Designing a minibinder for a DUF2442 domain-containing protein

The target is a DUF2442 domain-containing protein from Bacteroidales: MMKLIWVTDAKVCNGYELLVTFNDGCRNIFDCRILLEGGNALYEPLQDAKAFKEIALDGWTVTWKDGTIDVAPEFLYEKGIPVE

The starting design is an 86-residue helical minibinder: SIKMRWLSKFREVLAYAEGVIEVAKEKGASQRLIDFLESNRDFIISIIEELERVETPEEVKEVVDKYLPPMQEIYNSLAEILEAIQ

Backbone model:
Amino acid sequence: MMKLIWVTDAKVCNGYELLVTFNDGCRNIFDCRILLEGGNALYEPLQDAKAFKEIALDGWTVTWKDGTIDVAPEFLYEKGIPVE
Amino acid sequence: SIKMRWLSKFREVLAYAEGVIEVAKEKGASQRLIDFLESNRDFIISIIEELERVETPEEVKEVVDKYLPPMQEIYNSLAEILEAIQ
């Protein structure tokens, strides 16, 4: 039975990084260049730094462009680097 | 689609609830506790069915805004119960 992970808070950091807090209290630094360099056209609008900075939380994860662009909380959890 | 992404998330909560019920049965939990767990599972199912019936992104968001907080509360309650019965 797998633990469910969701994002409770997020902040844009230097460059293309996010400081993400999860429901278990863990905090990760996530480098969004992983998304931009992954070849997924969904993330192409985030090449614009102004667009990248305009994040929102939909109650489950980090989103952009009114929720049309999102990233799995499990991906942020697994591929991020723990702060503490 | 936005609808399909939210359906996937809610179905994960349902799968978690089903797993807790299975553990509770394996541990010989009281019928009272099993009934409580099953009522939470049934509530999750009803939310998924409501989400399946809506079509527009605005309708999807309305359902999600209404039910995501209680779904998260149910998950937290189920996680506490699982910890207690193991």

The binder meets the target with its first and third helices. Tyr16, Val20, Tyr75 and Leu82 lie along the target's N-terminal stretch, from Met1 to Trp6. The binder's Trp6, Lys9, Leu68 and Gln72 gather around the target's Asp58–Trp60 loop, while its Arg5 reaches target Gly67 and Asp70.

Every structure and binding outcome here is computed, not measured. Each candidate is compared with the working design, the best one so far.

1. What does R5I do to complex formation? Prediction: complex formation is disfavoured. In the first helix, Arg5 forms a salt bridge with target Asp70 and a hydrogen bond to the Gly67 backbone. Isoleucine can make neither, which probably explains the loss, although this candidate has no reliable pose to inspect.

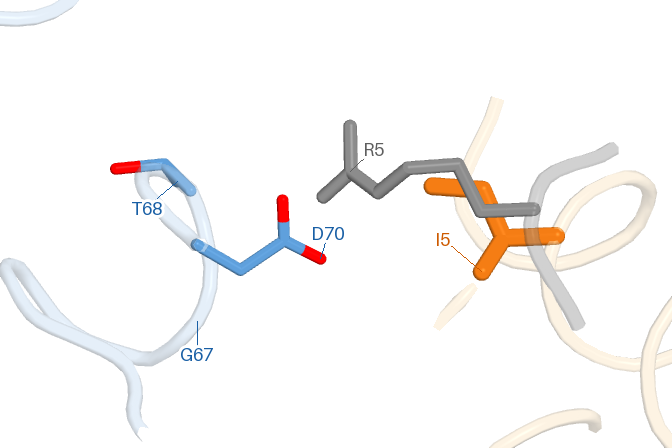
R5I near target Gly67, Thr68 and Asp70, with the old side chain gray, the new one orange and target residues blue. The close-ups each come from a single predicted structure, whose polar contacts are dashed; a bond that most other predictions lack is treated as absent in the text.

2. Is Q72M a gain-of-affinity change? Prediction: no, affinity falls sharply. Gln72, in the third helix, rests on target Trp6 and hydrogen-bonds to the Gly59 backbone. Methionine has similar reach but no polar donor, a plausible cause, though its placement is too uncertain to confirm this.

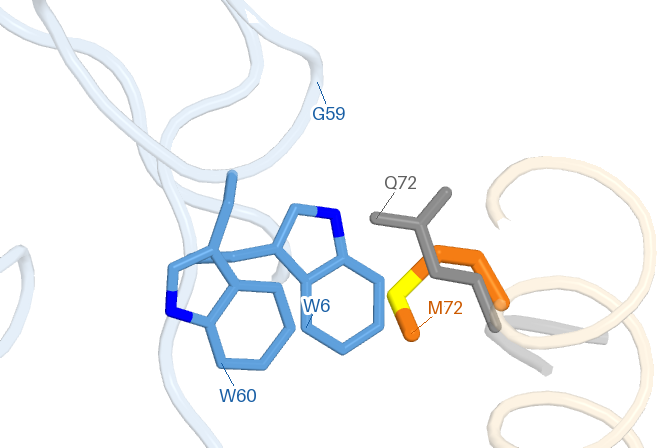
Q72M near target Trp6, Gly59 and Trp60.

3. Would Y16R hurt the binder's grip? Prediction: yes, it would weaken binding greatly. Tyr16, in the first helix, lies against target Met1 and Leu4. No dependable pose emerges with arginine, but a charge probably suits these greasy neighbours poorly.

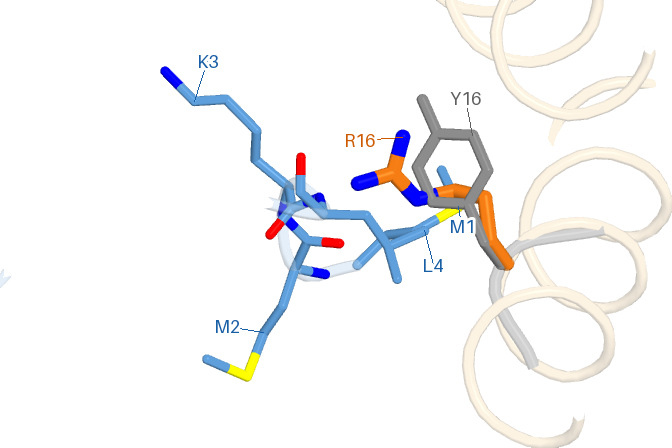
Y16R laid onto the earlier design's pose, near target Met1, Met2, Lys3 and Leu4.

4. Should we expect E12L to keep, gain or lose binding? Prediction: a large gain is likely. Glu12, in the first helix, sits close to target Glu74, a like charge. Leucine removes that charge and nestles against target Leu4, so both reduced repulsion and added hydrophobic contact may help. E12L enters the working design.

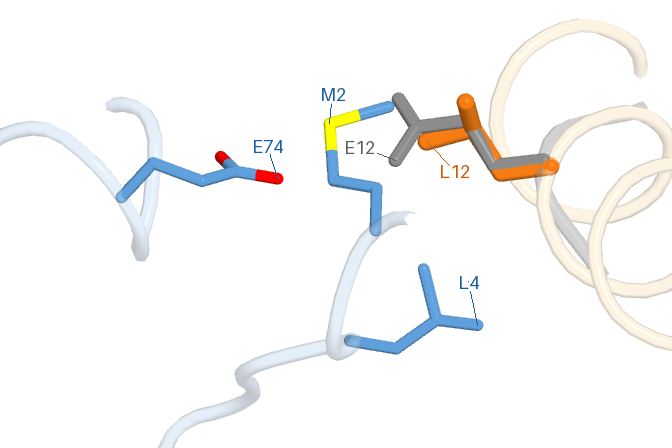
E12L near target Met2, Leu4 and Glu74.

5. How does L68V affect complex formation? Prediction: it is strongly disfavoured. From the third helix, Leu68 covers target Gly59 and Trp60. The shorter valine touches only Gly59, suggesting that reaching the tryptophan ring matters.

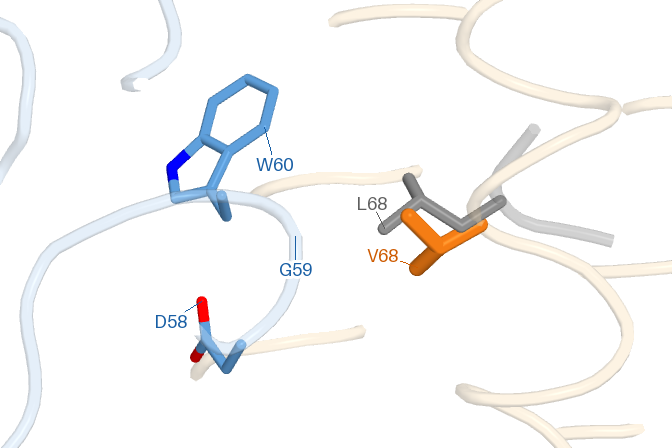
L68V near target Asp58, Gly59 and Trp60.

6. Does Y16L raise affinity? Prediction: no, affinity is about unchanged. Leucine has no steady target contact in place of Tyr16's with Met1, and the pose shifts. The binder loses the Arg5 salt bridge to Asp70, Val13's contact with Leu4 and Val20's with Met1. In possible compensation, its Lys9 gains target Leu4 and a salt bridge to Glu74, and its Leu12 meets Met2. The working design keeps Tyr16.

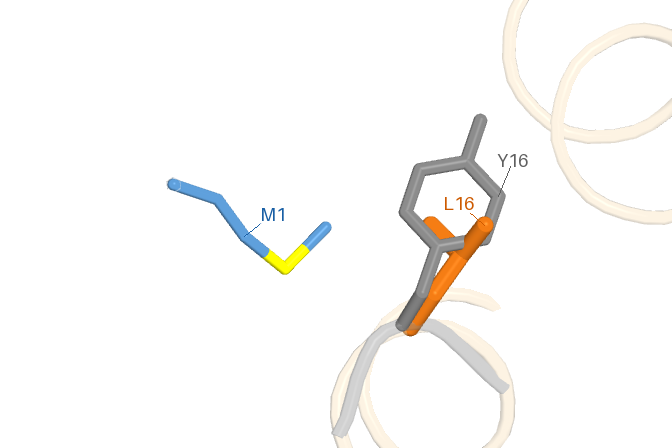
Y16L near target Met1, with the old binder laid onto the new pose.

7. Would Y16F loosen the binder's hold? Prediction: yes, binding would weaken. Phenylalanine still lies on target Met1, while the binder's Val20 loses Met1 and its Leu12 gains Met2. These contacts do not readily explain the drop, and leucine is tolerated without a hydroxyl.

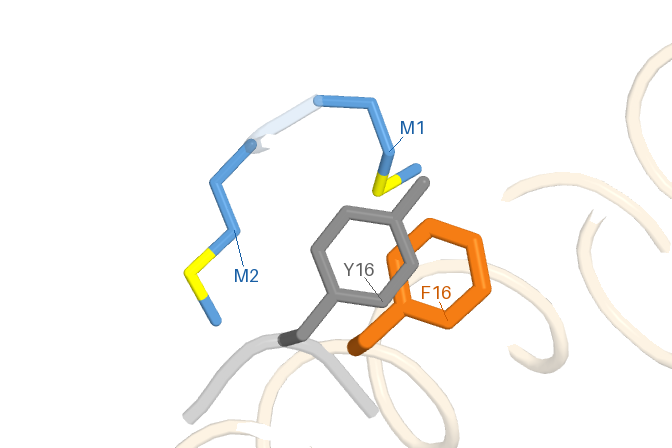
Y16F near target Met1 and Met2.

8. Is L82R expected to keep, gain or lose binding? Prediction: it is likely to lose binding. Near the end of the third helix, leucine and arginine both touch target Met1. The contacts leave the cause open, though a positive charge may be unwelcome beside this hydrophobic, N-terminal residue.

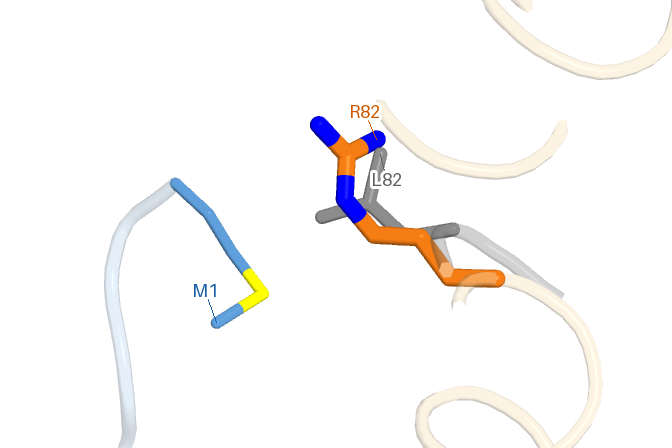
L82R near target Met1.

9. What does L12Y mean for complex formation? Prediction: it is disfavoured. Tyrosine leaves target Leu4 for Met2 and Lys3, hydrogen-bonding to the Met2 backbone. The binder's Lys9 gains Leu4 and a salt bridge to Glu74, but its Arg5 loses Asp70, Val13 loses Leu4 and Tyr16 loses Met1. The bulky ring seems to disrupt more than its new bond repays.

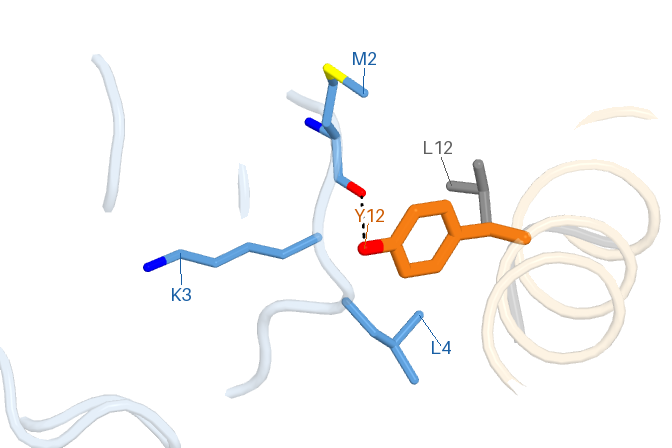
L12Y near target Met2, Lys3 and Leu4, with the old binder laid onto the new pose.

10. Is L82Y a gain-of-affinity change? Prediction: yes, affinity improves. Tyrosine preserves leucine's contact with target Met1 and adds a hydrogen bond to its backbone. An uncharged ring with a polar tip appears to suit both parts of that residue. L82Y is carried forward.

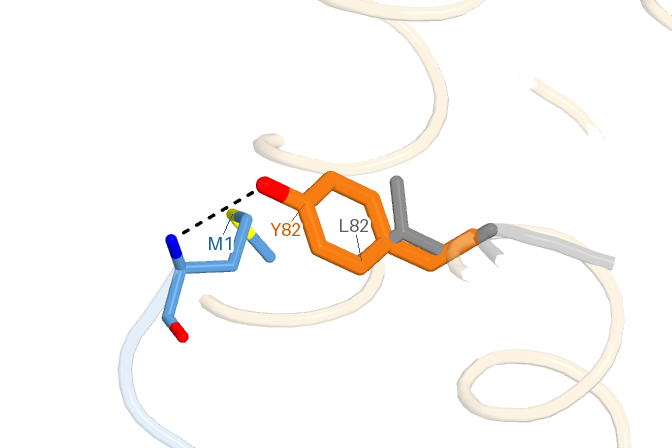
L82Y near target Met1.

11. Would K9R hurt the grip on the target? Prediction: no, it would improve it. Lys9, in the first helix, leans on target Trp60. Arginine does too, and adds salt bridges to Asp58 and Asp70, probably because its broad guanidinium group can span these acids. K9R joins the working design.

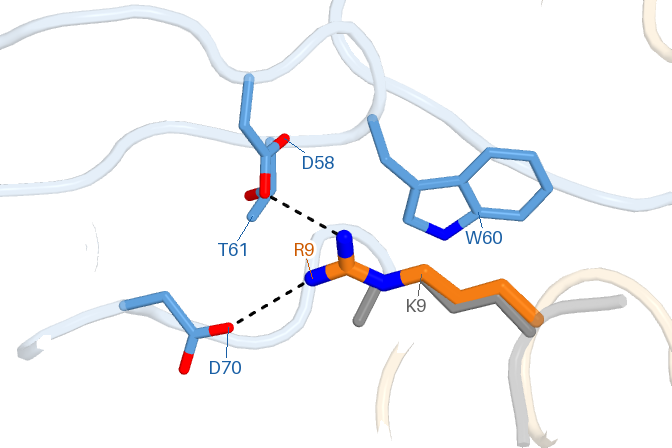
K9R near target Asp58, Trp60, Thr61 and Asp70.

12. Will R9L keep, gain or lose binding? Prediction: a large loss is likely. Leucine still touches target Trp60 but cannot pair with Asp58 or Asp70. The binder's Arg5 also loses its bond to Gly67, and its Val13 and Tyr16 come away from Leu4. Hydrophobic contact alone appears insufficient at this acidic patch.

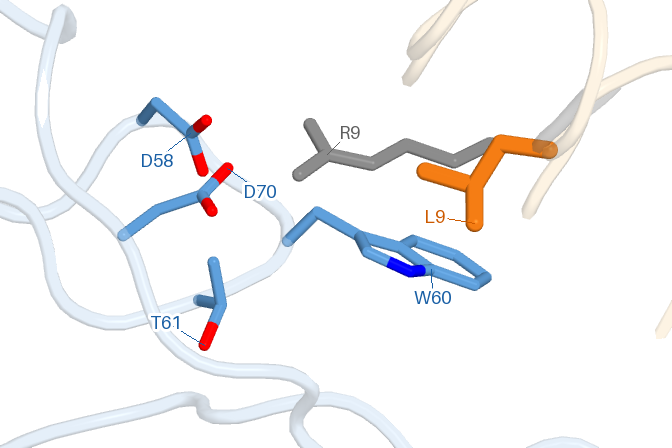
R9L near target Asp58, Trp60, Thr61 and Asp70.

13. How does Q72K affect complex formation? Prediction: it is essentially unaffected. Like glutamine, lysine lies on target Trp6 and hydrogen-bonds to the Gly59 backbone, suggesting that either long donor serves. The working design retains Gln72.

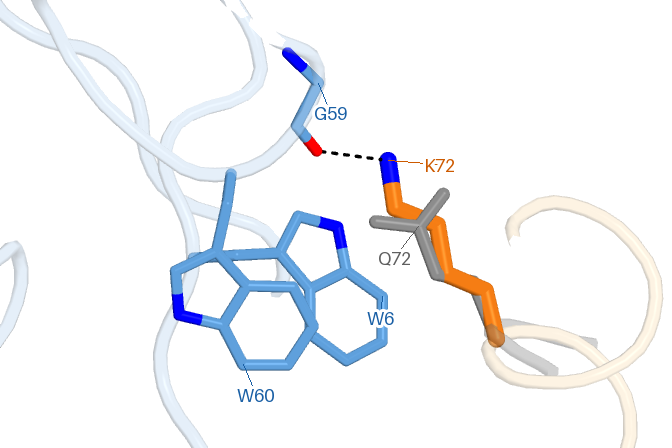
Q72K near target Trp6, Gly59 and Trp60.

14. Does Q72N raise affinity? Prediction: no, affinity drops steeply. Asparagine keeps the contact with target Trp6 but, one carbon shorter than glutamine, seems unable to reach Gly59 for the hydrogen bond. The binder's Tyr16 also loses Leu4, and its Leu68 loses Trp60.

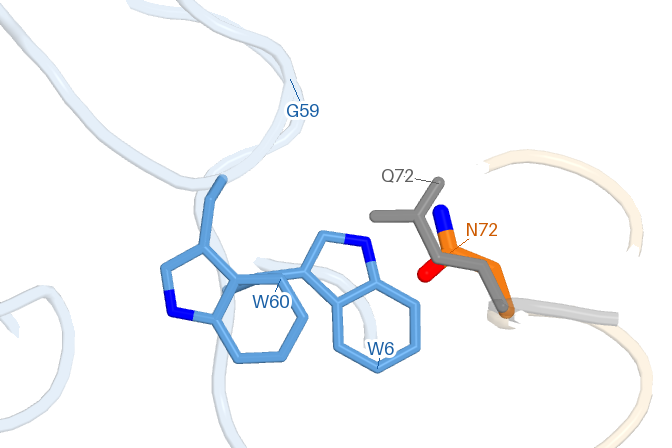
Q72N near target Trp6, Gly59 and Trp60.

15. Would Q72V weaken the binder's hold? Prediction: yes, it would. Valine touches target Trp6 but cannot hydrogen-bond to Gly59, and again the binder's Tyr16 and Leu68 lose Leu4 and Trp60. Every change that forfeits this bond fares worse, though the contacts do not explain why valine costs less than asparagine.

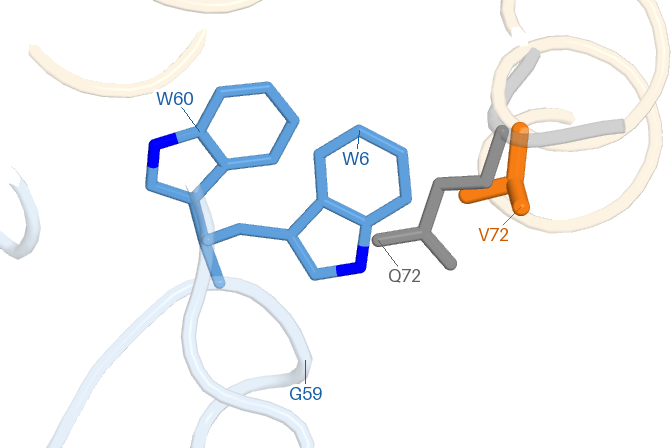
Q72V near target Trp6, Gly59 and Trp60.

16. Is V23I expected to keep, gain or lose binding? Prediction: it is likely to keep it. Val23, in the first helix, only grazes target Met1. Isoleucine makes fuller contact, but this seems to add little at the edge of the interface. Val23 stays.

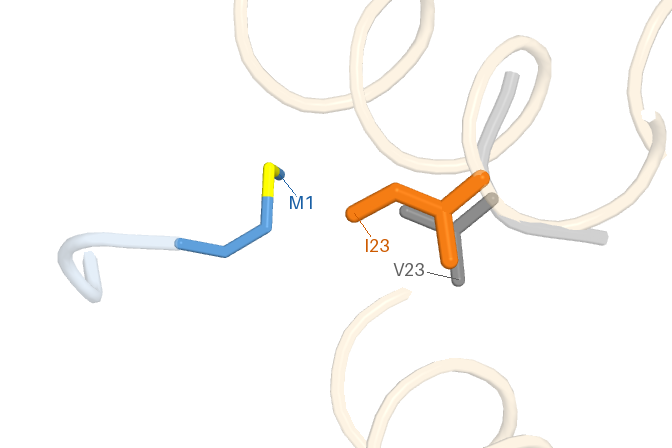
V23I near target Met1.

The best design overall combines E12L, L82Y and K9R: SIKMRWLSRFRLVLAYAEGVIEVAKEKGASQRLIDFLESNRDFIISIIEELERVETPEEVKEVVDKYLPPMQEIYNSLAEIYEAIQ

Its modelled interface is confident, and it is predicted to bind far better than the starting design.

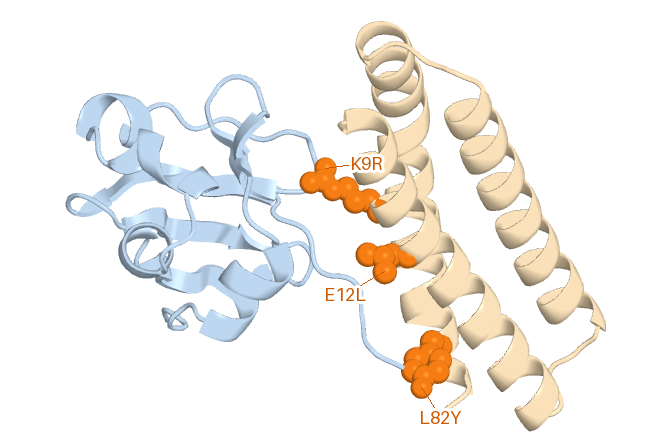
The final complex, with the target pale blue, the binder pale orange and side chains that differ from the start as orange spheres.

What does this target want from a binder? At its acidic patch, the predictions favor arginine at binder positions 5 and 9, reaching target Asp70 and, from position 9, Asp58. Around target Gly59 and Trp60, they favor leucine's reach at position 68 and a long hydrogen-bond donor, glutamine or lysine, at 72.

Along the target's N-terminal stretch, they favor uncharged side chains: leucine at 12 against Leu4, tyrosine at 82 to cover Met1 and bond to its backbone, and tyrosine at 16, where leucine is tolerated in a shifted pose. The binder's Trp6, Val13, Val20 and Tyr75 also contact the target, but their importance is untested.

The predictions argue against aliphatic replacements at 5 and 9, glutamate or tyrosine at 12, phenylalanine at 16, arginine at 16 or 82, valine at 68, and short or nonpolar side chains at 72.